An antibody Fv against a bacterial DUF3791 protein

The target is a bacterial DUF3791 domain-containing protein, possibly just one domain of it. Its sequence: MKAHPVLLQRKYTRIISLFAQEKNISLGEALDKFMYSNTYLLMRKGIGDFHCLSDGYLVDELLIEYEQDKIISSHQ

The binder is an antibody Fv, numbered sequentially along each chain. Its starting sequence: VH: QVQLQESGPGLVKPSETLSLTCTVSGFSVKSNNLHWVRQAPGKGLEWLGVIYKDGSTKYNTPFTSRLTISVDTSKNQFSLKLSSVTAADTAVYYCARMRTHRYDHWGQGTLVTVSS VL: EIVLTQSPDFQSVTPKEKVTITCRASQSVGAILHWYQQKPDQSPKLLIKHAFMLLSGIPSRFSGSGSGTDFTLTINSLEAEDAATYYCQQIDKGVVTFGQGTKLEIK

The predicted pose of the binder on its target:
């Protein structure tokens, strides 16, 4: 199943914003992390209908993917 | 480090209520979806139910009349009560955390035997 | 309710051989199909998420494939420590189901 390009772009924007809020990081940092994530890769390729998963599910995948960064940050 | 640990009586008499507690560390019970899963001796895994972040619950159909899952946020624990037990409820009981539709951490399991 | 059916139920395998375990879903689950390993007297351990994504720390001899209804867990060159029971799992509308399990033993 193939996503409509405009709707998918809007979905990316919502996910990046929510991820930034949950991780307590800047939008720029959230964008960078999203762009290099396995979550984005699966959405972009439409593998397993990953692009159809809820915004919350995908944000939670991102948070799980970057848990190691949280541990490193706590050393500040 | 995320840990879940089941505790409770290992022996329960038929017709009584099985009661277990899962003590959690490394994360908050109120920020996670928390499940109970059991495994009868020599058998497969059987999902019992979940308590969601918002405090609502969902139970596997065969258990809806007998099962209660609840949370104690002050102790960072959640619990299982299964009423009117029979020998068929003898199993290892696991608590587990689900994130994104899969279980990333399980307790060690506790055997509960239902016997006179 | 989505039923997951694994095959085989049991297999006795010589070390170093390739092992294939299948999981068939009664309805499409997309890629929301996960594999667990359970060694004797231990709790289950997540091996593969989303049908094919290997968890960190899991040996590369494990792999997964499939989408929709037909899924496969492959162990390339079986090791003695791989003797365990393997389960597939899905969740749909809040309802979790597991396959019945596939027990692997070493000859």
């Amino acid at each position: 199943m193939k996503a409509h390009p405009v709707l998918l772009q809007r979905k990316y924007t919502r996910i990046i914003s929510l991820f930034a809020q949950e991780k307590n990081i800047s939008l720029g940092e959230a964008l960078d992390k999203f762009m290099y994530s396995n979550t984005y890769l699966l959405m972009r390729k439409g593998i397993g209908d990953f692009h159809c998963l809820s915004d919350g599910y995908l944000v939670d995948e991102l948070l799980i993917e970057y848990e190691q960064d949280k541990i490193i940050s706590s050393h500040q | 480090q995320v840990q879940l640990q089941e505790s409770g009586p290992g022996l329960v008499k038929p017709s009584e209520t099985l009661s277990l507690t899962c003590t959690v560390s490394g994360f908050s019970v109120k920020s996670n979806n928390l499940h109970w899963v059991r495994q009868a001796p020599g058998k497969g895994l059987e999902w019992l139910g979940v308590i969601y972040k918002d405090g609502s619950t969902k139970y596997n159909t065969p258990f809806t009349s007998r099962l209660t899952i609840s949370v104690d946020t002050s102790k960072n624990q959640f619990s299982l009560k299964l009423s009117s037990v029979t020998a068929a409820d003898t199993a290892v009981y696991y608590c587990a955390r689900m994130r994104t539709h899969r279980y990333d951490h399980w307790g060690q399991g506790t055997l509960v035997t239902v016997s006179s | 309710e989505i039923v997951l059916t694994q095959s085989p139920d049991f297999q006795s395998v010589t070390p170093k051989e390739k092992v294939t375990i299948t999981c068939r879903a009664s309805q499409s689950v997309g890629a929301i199909l996960h594999w667990y390993q359970q060694k004797p007297d231990q709790s289950p351990k997540l091996l593969i998420k989303h049908a094919f994504m290997l968890l960190s720390g899991i040996p590369s001899r494990f792999s997964g494939s499939g989408s929709g209804t037909d899924f496969t867990l492959t162990i390339n060159s079986l090791e003695a420590e791989d003797a365990a029971t393997y389960y597939c799992q899905q969740i749909d509308k809040g309802v979790v189901t597991f396959g019945q399990g596939t027990k692997l033993e070493i000859k």

The site on the target comprises N38, L42, F50, Y57, D60, E61 and I64 in helices, and I47, G48, L53 and E67 in loops: hydrophobic side chains alongside three acidic ones. Every structure and binding effect here is inferred by computation, not observed. Each variant is made from, and compared with, the incumbent, the best design so far.

1. After heavy-chain K53R/H101P, does the binder bind more or less avidly? Far less avidly, the prediction says, so the start remains the incumbent. Heavy-chain K53 only grazes target D60, while H101, in CDR-H3, rests against target Y57. The variant cannot be placed reliably on the target. Proline removes an aromatic ring and constrains the backbone, making it the likelier culprit, though neither mutation is tested alone.

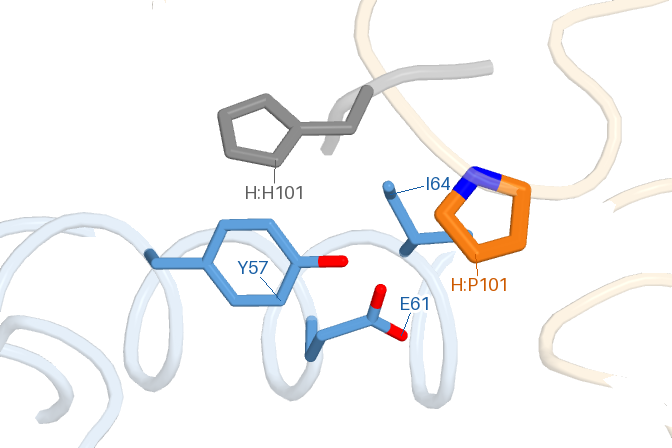
Heavy-chain H101P, overlaid on the incumbent's pose near target Y57, E61 and I64, with the old side chain gray, the new one orange and target residues blue. The close-ups each come from a single predicted structure, whose polar contacts are dashed; the discussion ignores those that don't recur across predictions.

2. Were the binder to carry heavy-chain T100V/R102K, how would it fare? Worse than the incumbent, by prediction, and with no dependable pose. Heavy-chain T100 lies against target Y57, D60 and E61, with a backbone hydrogen bond to Y57 and another hydrogen bond to E61. Heavy-chain R102 forms a salt bridge with that same glutamate. Valine has threonine's shape without its hydroxyl, so a lost hydrogen bond is a plausible cause.

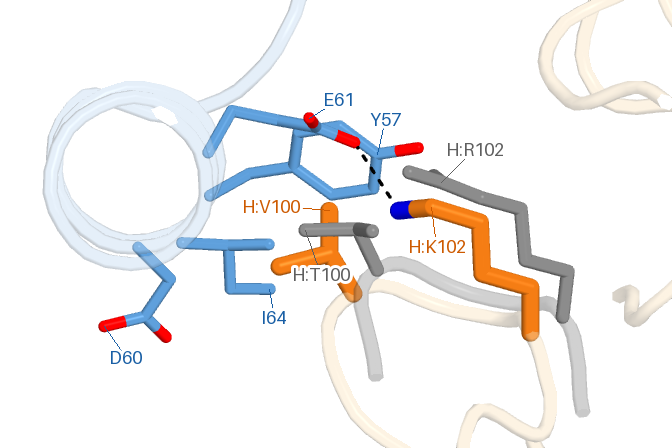
Heavy-chain T100V/R102K with target Y57, D60, E61 and I64.

3. Does light-chain F52L/M53I strengthen the binder's hold? Yes, predicted binding is much stronger, and this variant becomes the incumbent. Both CDR-L2 positions keep their partners: 52 meets target I47, and 53 meets target N38 and L42. The gains appear nearby, where light-chain A31 now reaches target I47 and light-chain H50 settles against target L42 and E61. Compact, branched side chains may let the light chain sit closer, but the credit belongs to the pair.

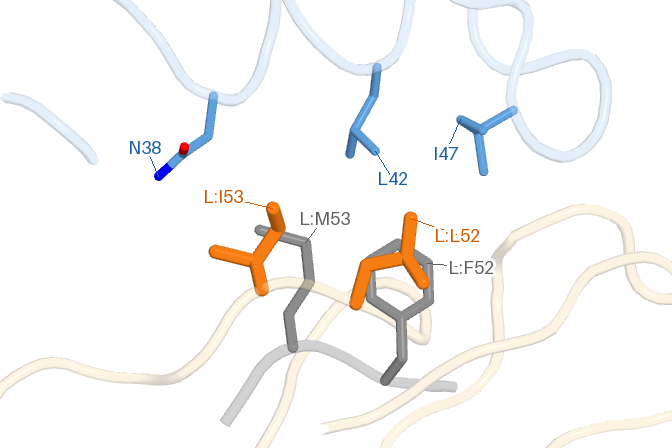
Light-chain F52L/M53I with target N38, L42 and I47.

4. Can you tell me whether light-chain G30M/I53L improves affinity? No, computed affinity drops sharply, and the incumbent stays. Light-chain G30 brushes target G48, whereas methionine finds no lasting partner. Leucine at 53 keeps target L42 but loses N38. Light-chain A31 slips from target I47 to G48, and light-chain H50 loses target L42. Either the altered branching or the loss of a flexible glycine could unsettle this patch.

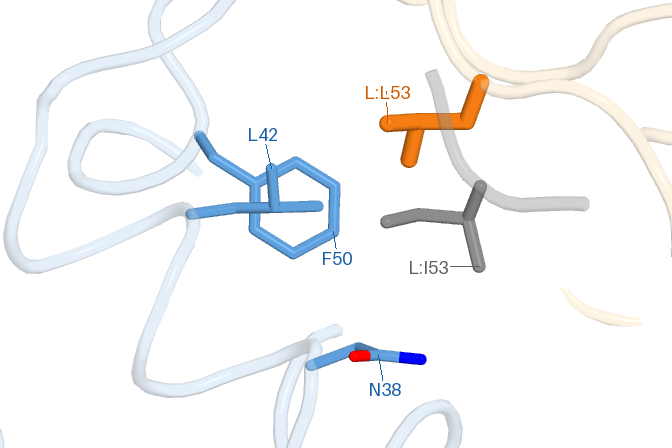
Light-chain I53L with target N38, L42 and F50.

5. Is heavy-chain N32Q with light-chain L52F an improvement or a regression? A large predicted regression, and neither mutation is kept. Heavy-chain position 32 makes no consistent contact in either form. The restored phenylalanine touches target L42 as well as I47, yet light-chain A31 loses target I47 and light-chain H50 stops packing against target Y57. The ring may gain its extra contact at its neighbours' expense.

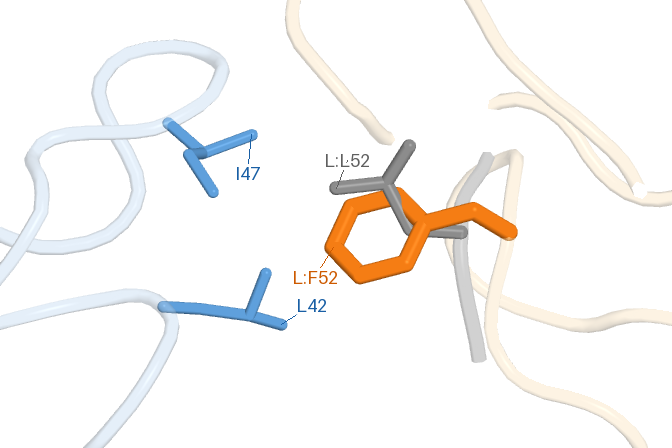
Light-chain L52F with target L42 and I47.

6. After heavy-chain R102K and light-chain I32E, is binding more or less avid? Apparently neither; modelled binding looks unchanged, and the incumbent stands. Lysine preserves the salt bridge to target E61. Light-chain position 32 trades a hydrophobic contact with target L53 for packing and a hydrogen bond with target Y57, possibly an even exchange.

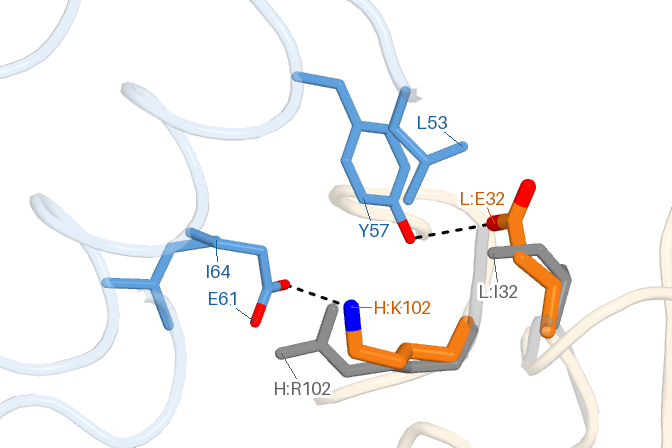
Light-chain I32E and heavy-chain R102K with target L53, Y57, E61 and I64.

7. With heavy-chain T100Y and light-chain H50I, how would the binder fare against the incumbent? It is predicted to fare far worse, and is dropped. In the incumbent, heavy-chain T100 nestles among target Y57, D60, E61 and I64. Light-chain H50 touches target L42, F50, Y57 and E61 and hydrogen-bonds to Y57. No trustworthy pose emerges for the variant, but tyrosine may be too bulky, and isoleucine's side chain cannot hydrogen-bond.

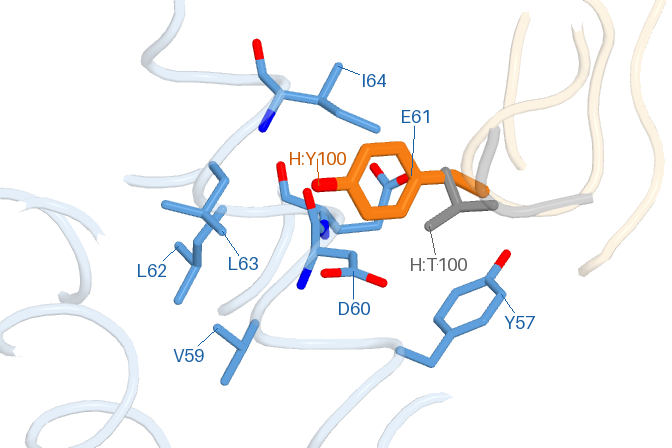
Heavy-chain T100Y, overlaid on the incumbent's pose near target Y57, D60, E61 and I64.

8. Does heavy-chain R102E with light-chain L52R tighten the grip? No, predicted binding gets much weaker, the pose is uncertain, and the incumbent remains. The first mutation replaces target E61's salt-bridge partner with a like charge. The second puts a charge where leucine meets the hydrophobic target I47. Either mismatch could account for the loss.

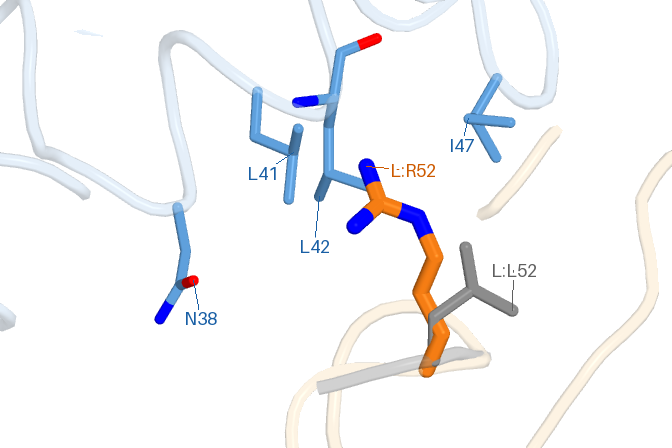
Light-chain L52R, overlaid on the incumbent's pose near target N38, L41, L42 and I47.

9. Would you say that heavy-chain R102K alone improves affinity? No, computed affinity is steady, so arginine stays. The salt bridge with target E61 survives, although light-chain A31 loses its contact with target I47. Either positive side chain seems to serve. That points toward heavy-chain T100V as the trouble in variant 2, albeit on a different background.

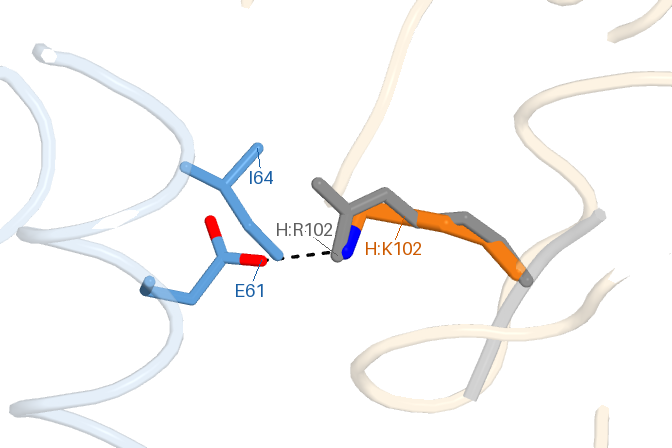
Heavy-chain R102K with target E61 and I64.

10. Is heavy-chain R102H with light-chain L52W a step forward or back? A long step back in predicted binding, with no settled pose, and it is discarded. Histidine is shorter than arginine and mostly uncharged, so probably a poor partner for target E61. Tryptophan may crowd the spot where leucine meets target I47.

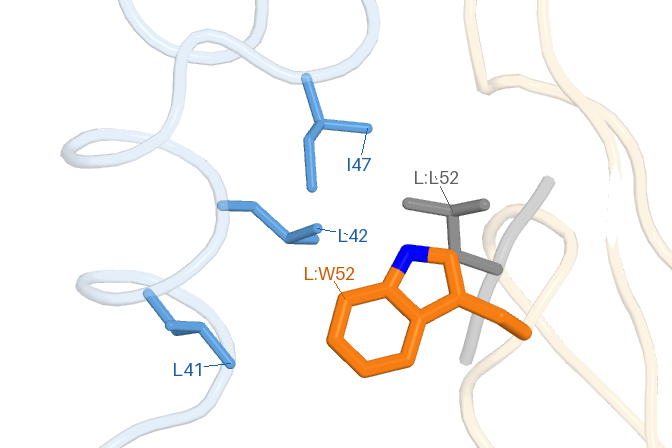
Light-chain L52W with target L41, L42 and I47.

11. After light-chain H50R, does the binder hold on more or less avidly? Far less avidly, as modelled, so histidine stays. This single mutation leaves the binder without a reliable placement. Arginine might look attractive near target E61, but its long, charged side chain probably cannot copy a compact ring that fits against target L42 and F50 while hydrogen-bonding to Y57.

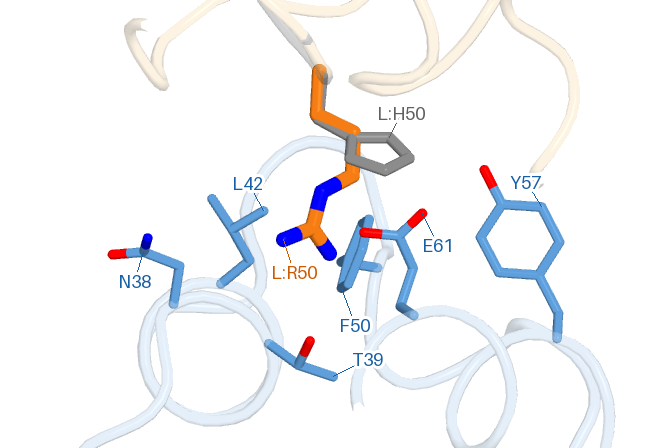
Light-chain H50R, overlaid on the incumbent's pose near target L42, F50, Y57 and E61.

12. Were the binder to carry heavy-chain R102V and light-chain L52E, how would it compare? It is expected to bind far worse than the incumbent, which keeps its place. No convincing complex is found, so we can only reason from the old contacts. Valine cannot form the salt bridge to target E61, and glutamate is an unlikely substitute for leucine against target I47.

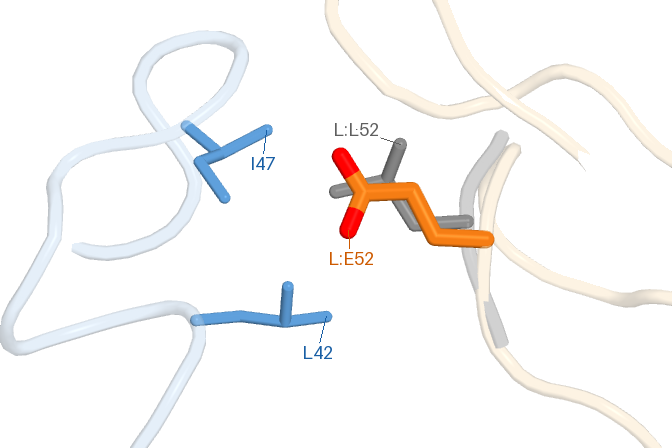
Light-chain L52E with target L42 and I47.

13. Does heavy-chain H101W with light-chain V96T strengthen the hold? Yes, predicted binding is stronger, and we have a new incumbent. Tryptophan lies against target Y57, as histidine does before it, while light-chain H50 gives up its packing on that tyrosine. Light-chain position 96 has no stable target contact either way. The larger ring plausibly covers more hydrophobic surface, though the two mutations are not separated.

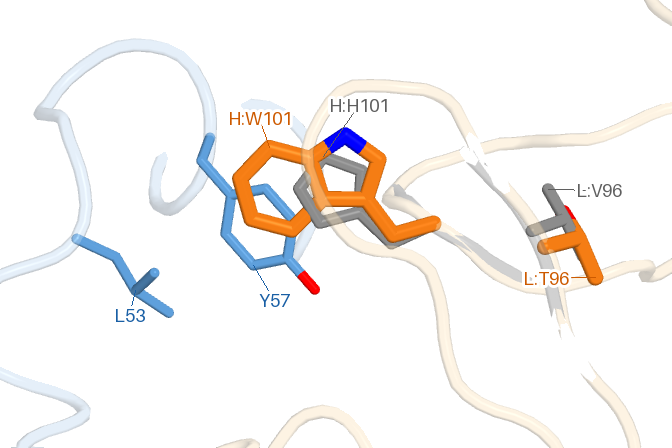
Heavy-chain H101W and light-chain V96T with target L53 and Y57.

14. Could you tell me whether heavy-chain T100K with light-chain G30S improves affinity? No, modelled affinity falls steeply, the pose is unresolved, and neither is carried forward. Lysine might seem suited to target D60 and E61, but probably sacrifices threonine's close fit and its hydrogen bond to E61. Serine adds a side chain where glycine just skims target G48, and may share the blame.

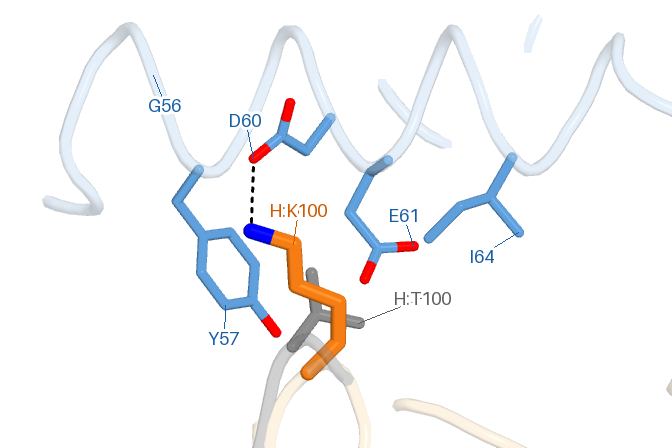
Heavy-chain T100K with target Y57, D60, E61 and I64.

15. Is light-chain K49Y/H50W an improvement or a regression? A large regression in computed binding, so the incumbent holds. Light-chain K49, a framework residue, forms a salt bridge with target E61; tyrosine only brushes target N38 and E61. Tryptophan at 50 keeps target L42, F50 and E61 and adds L53, but its hydrogen bond goes to E61 instead of Y57, and the binder shifts. The extra packing apparently cannot repay these losses.

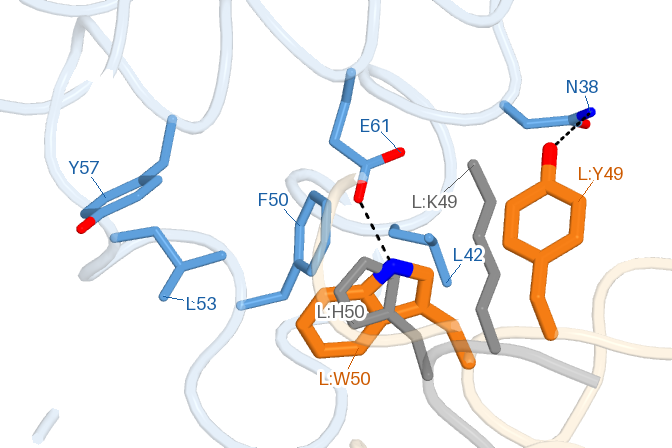
Light-chain K49Y/H50W with target N38, L42, F50, L53, Y57 and E61.

16. After light-chain K93N, is binding more or less avid? Neither; predicted binding is about the same, and the incumbent keeps its lysine. Neither side chain at this CDR-L3 position engages the target consistently, which fits the result.

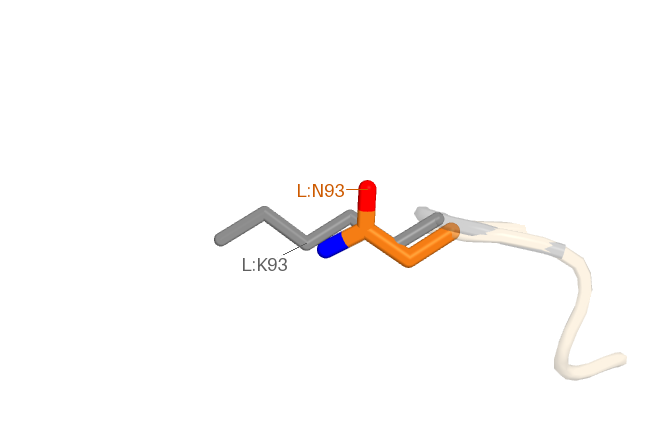
Light-chain K93N, with no target residue close enough to draw.

17. Were the binder to carry light-chain I91F, how would it fare? Better, by prediction, and it becomes the incumbent. Neither isoleucine nor phenylalanine here makes a lasting target contact, so the contacts do not explain the gain. Firmer packing within the antibody is one possibility.

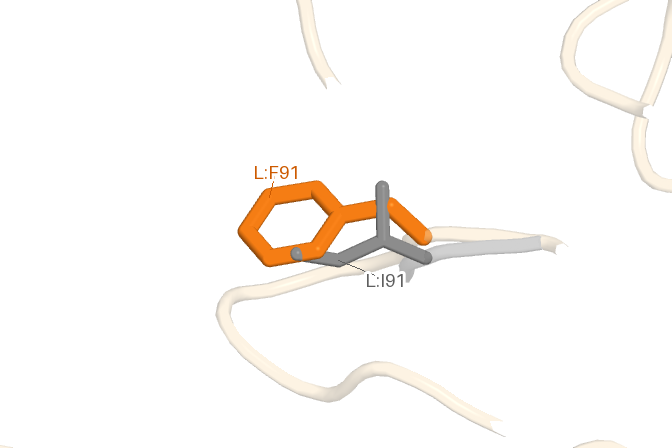
Light-chain I91F, with no target residue near enough to show.

The best design overall is variant 17, carrying heavy-chain H101W and light-chain F52L/M53I/I91F/V96T. It is predicted to bind far better than the start, with a confidently modelled interface. Its sequence: VH: QVQLQESGPGLVKPSETLSLTCTVSGFSVKSNNLHWVRQAPGKGLEWLGVIYKDGSTKYNTPFTSRLTISVDTSKNQFSLKLSSVTAADTAVYYCARMRTWRYDHWGQGTLVTVSS VL: EIVLTQSPDFQSVTPKEKVTITCRASQSVGAILHWYQQKPDQSPKLLIKHALILLSGIPSRFSGSGSGTDFTLTINSLEAEDAATYYCQQFDKGVTTFGQGTKLEIK

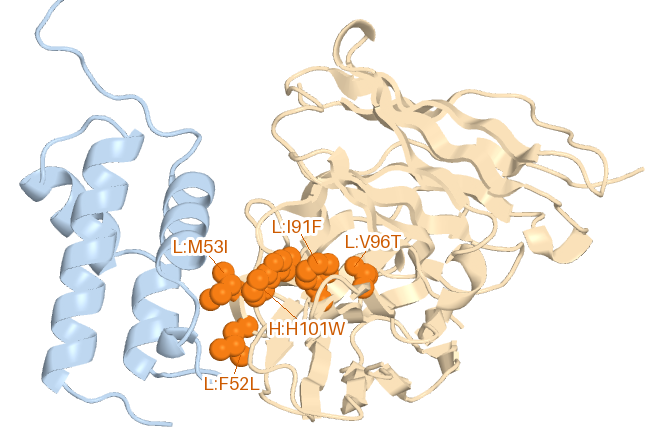
The whole final complex, target pale blue and binder pale orange, with side chains that differ from the start as orange spheres.

So what does this target want? On its acidic side, the predictions favor a small hydroxyl-bearing residue, heavy-chain T100, hydrogen-bonded to target Y57 and E61. Positive charges surround it: heavy-chain R99 pairs with target E67, while light-chain K49 and arginine or lysine at heavy-chain 102 pair with target E61.

On the hydrophobic side, they favor the compact, hydrogen-bonding ring of light-chain H50 among target L42, F50 and Y57, and a broad aromatic, heavy-chain W101, over target L53 and Y57. Branched aliphatic residues complete the patch, with light-chain L52 on target I47 and light-chain I53 on target N38 and L42. Light-chain F91 seems to help indirectly.

The predictions argue against replacing light-chain H50 or heavy-chain T100, removing the positive charge at heavy-chain 102 or light-chain 49, putting aromatic or charged residues at light-chain 52, and enlarging light-chain G30. Only light-chain H50R is shown to lose on its own; the other cautions rest on paired mutations.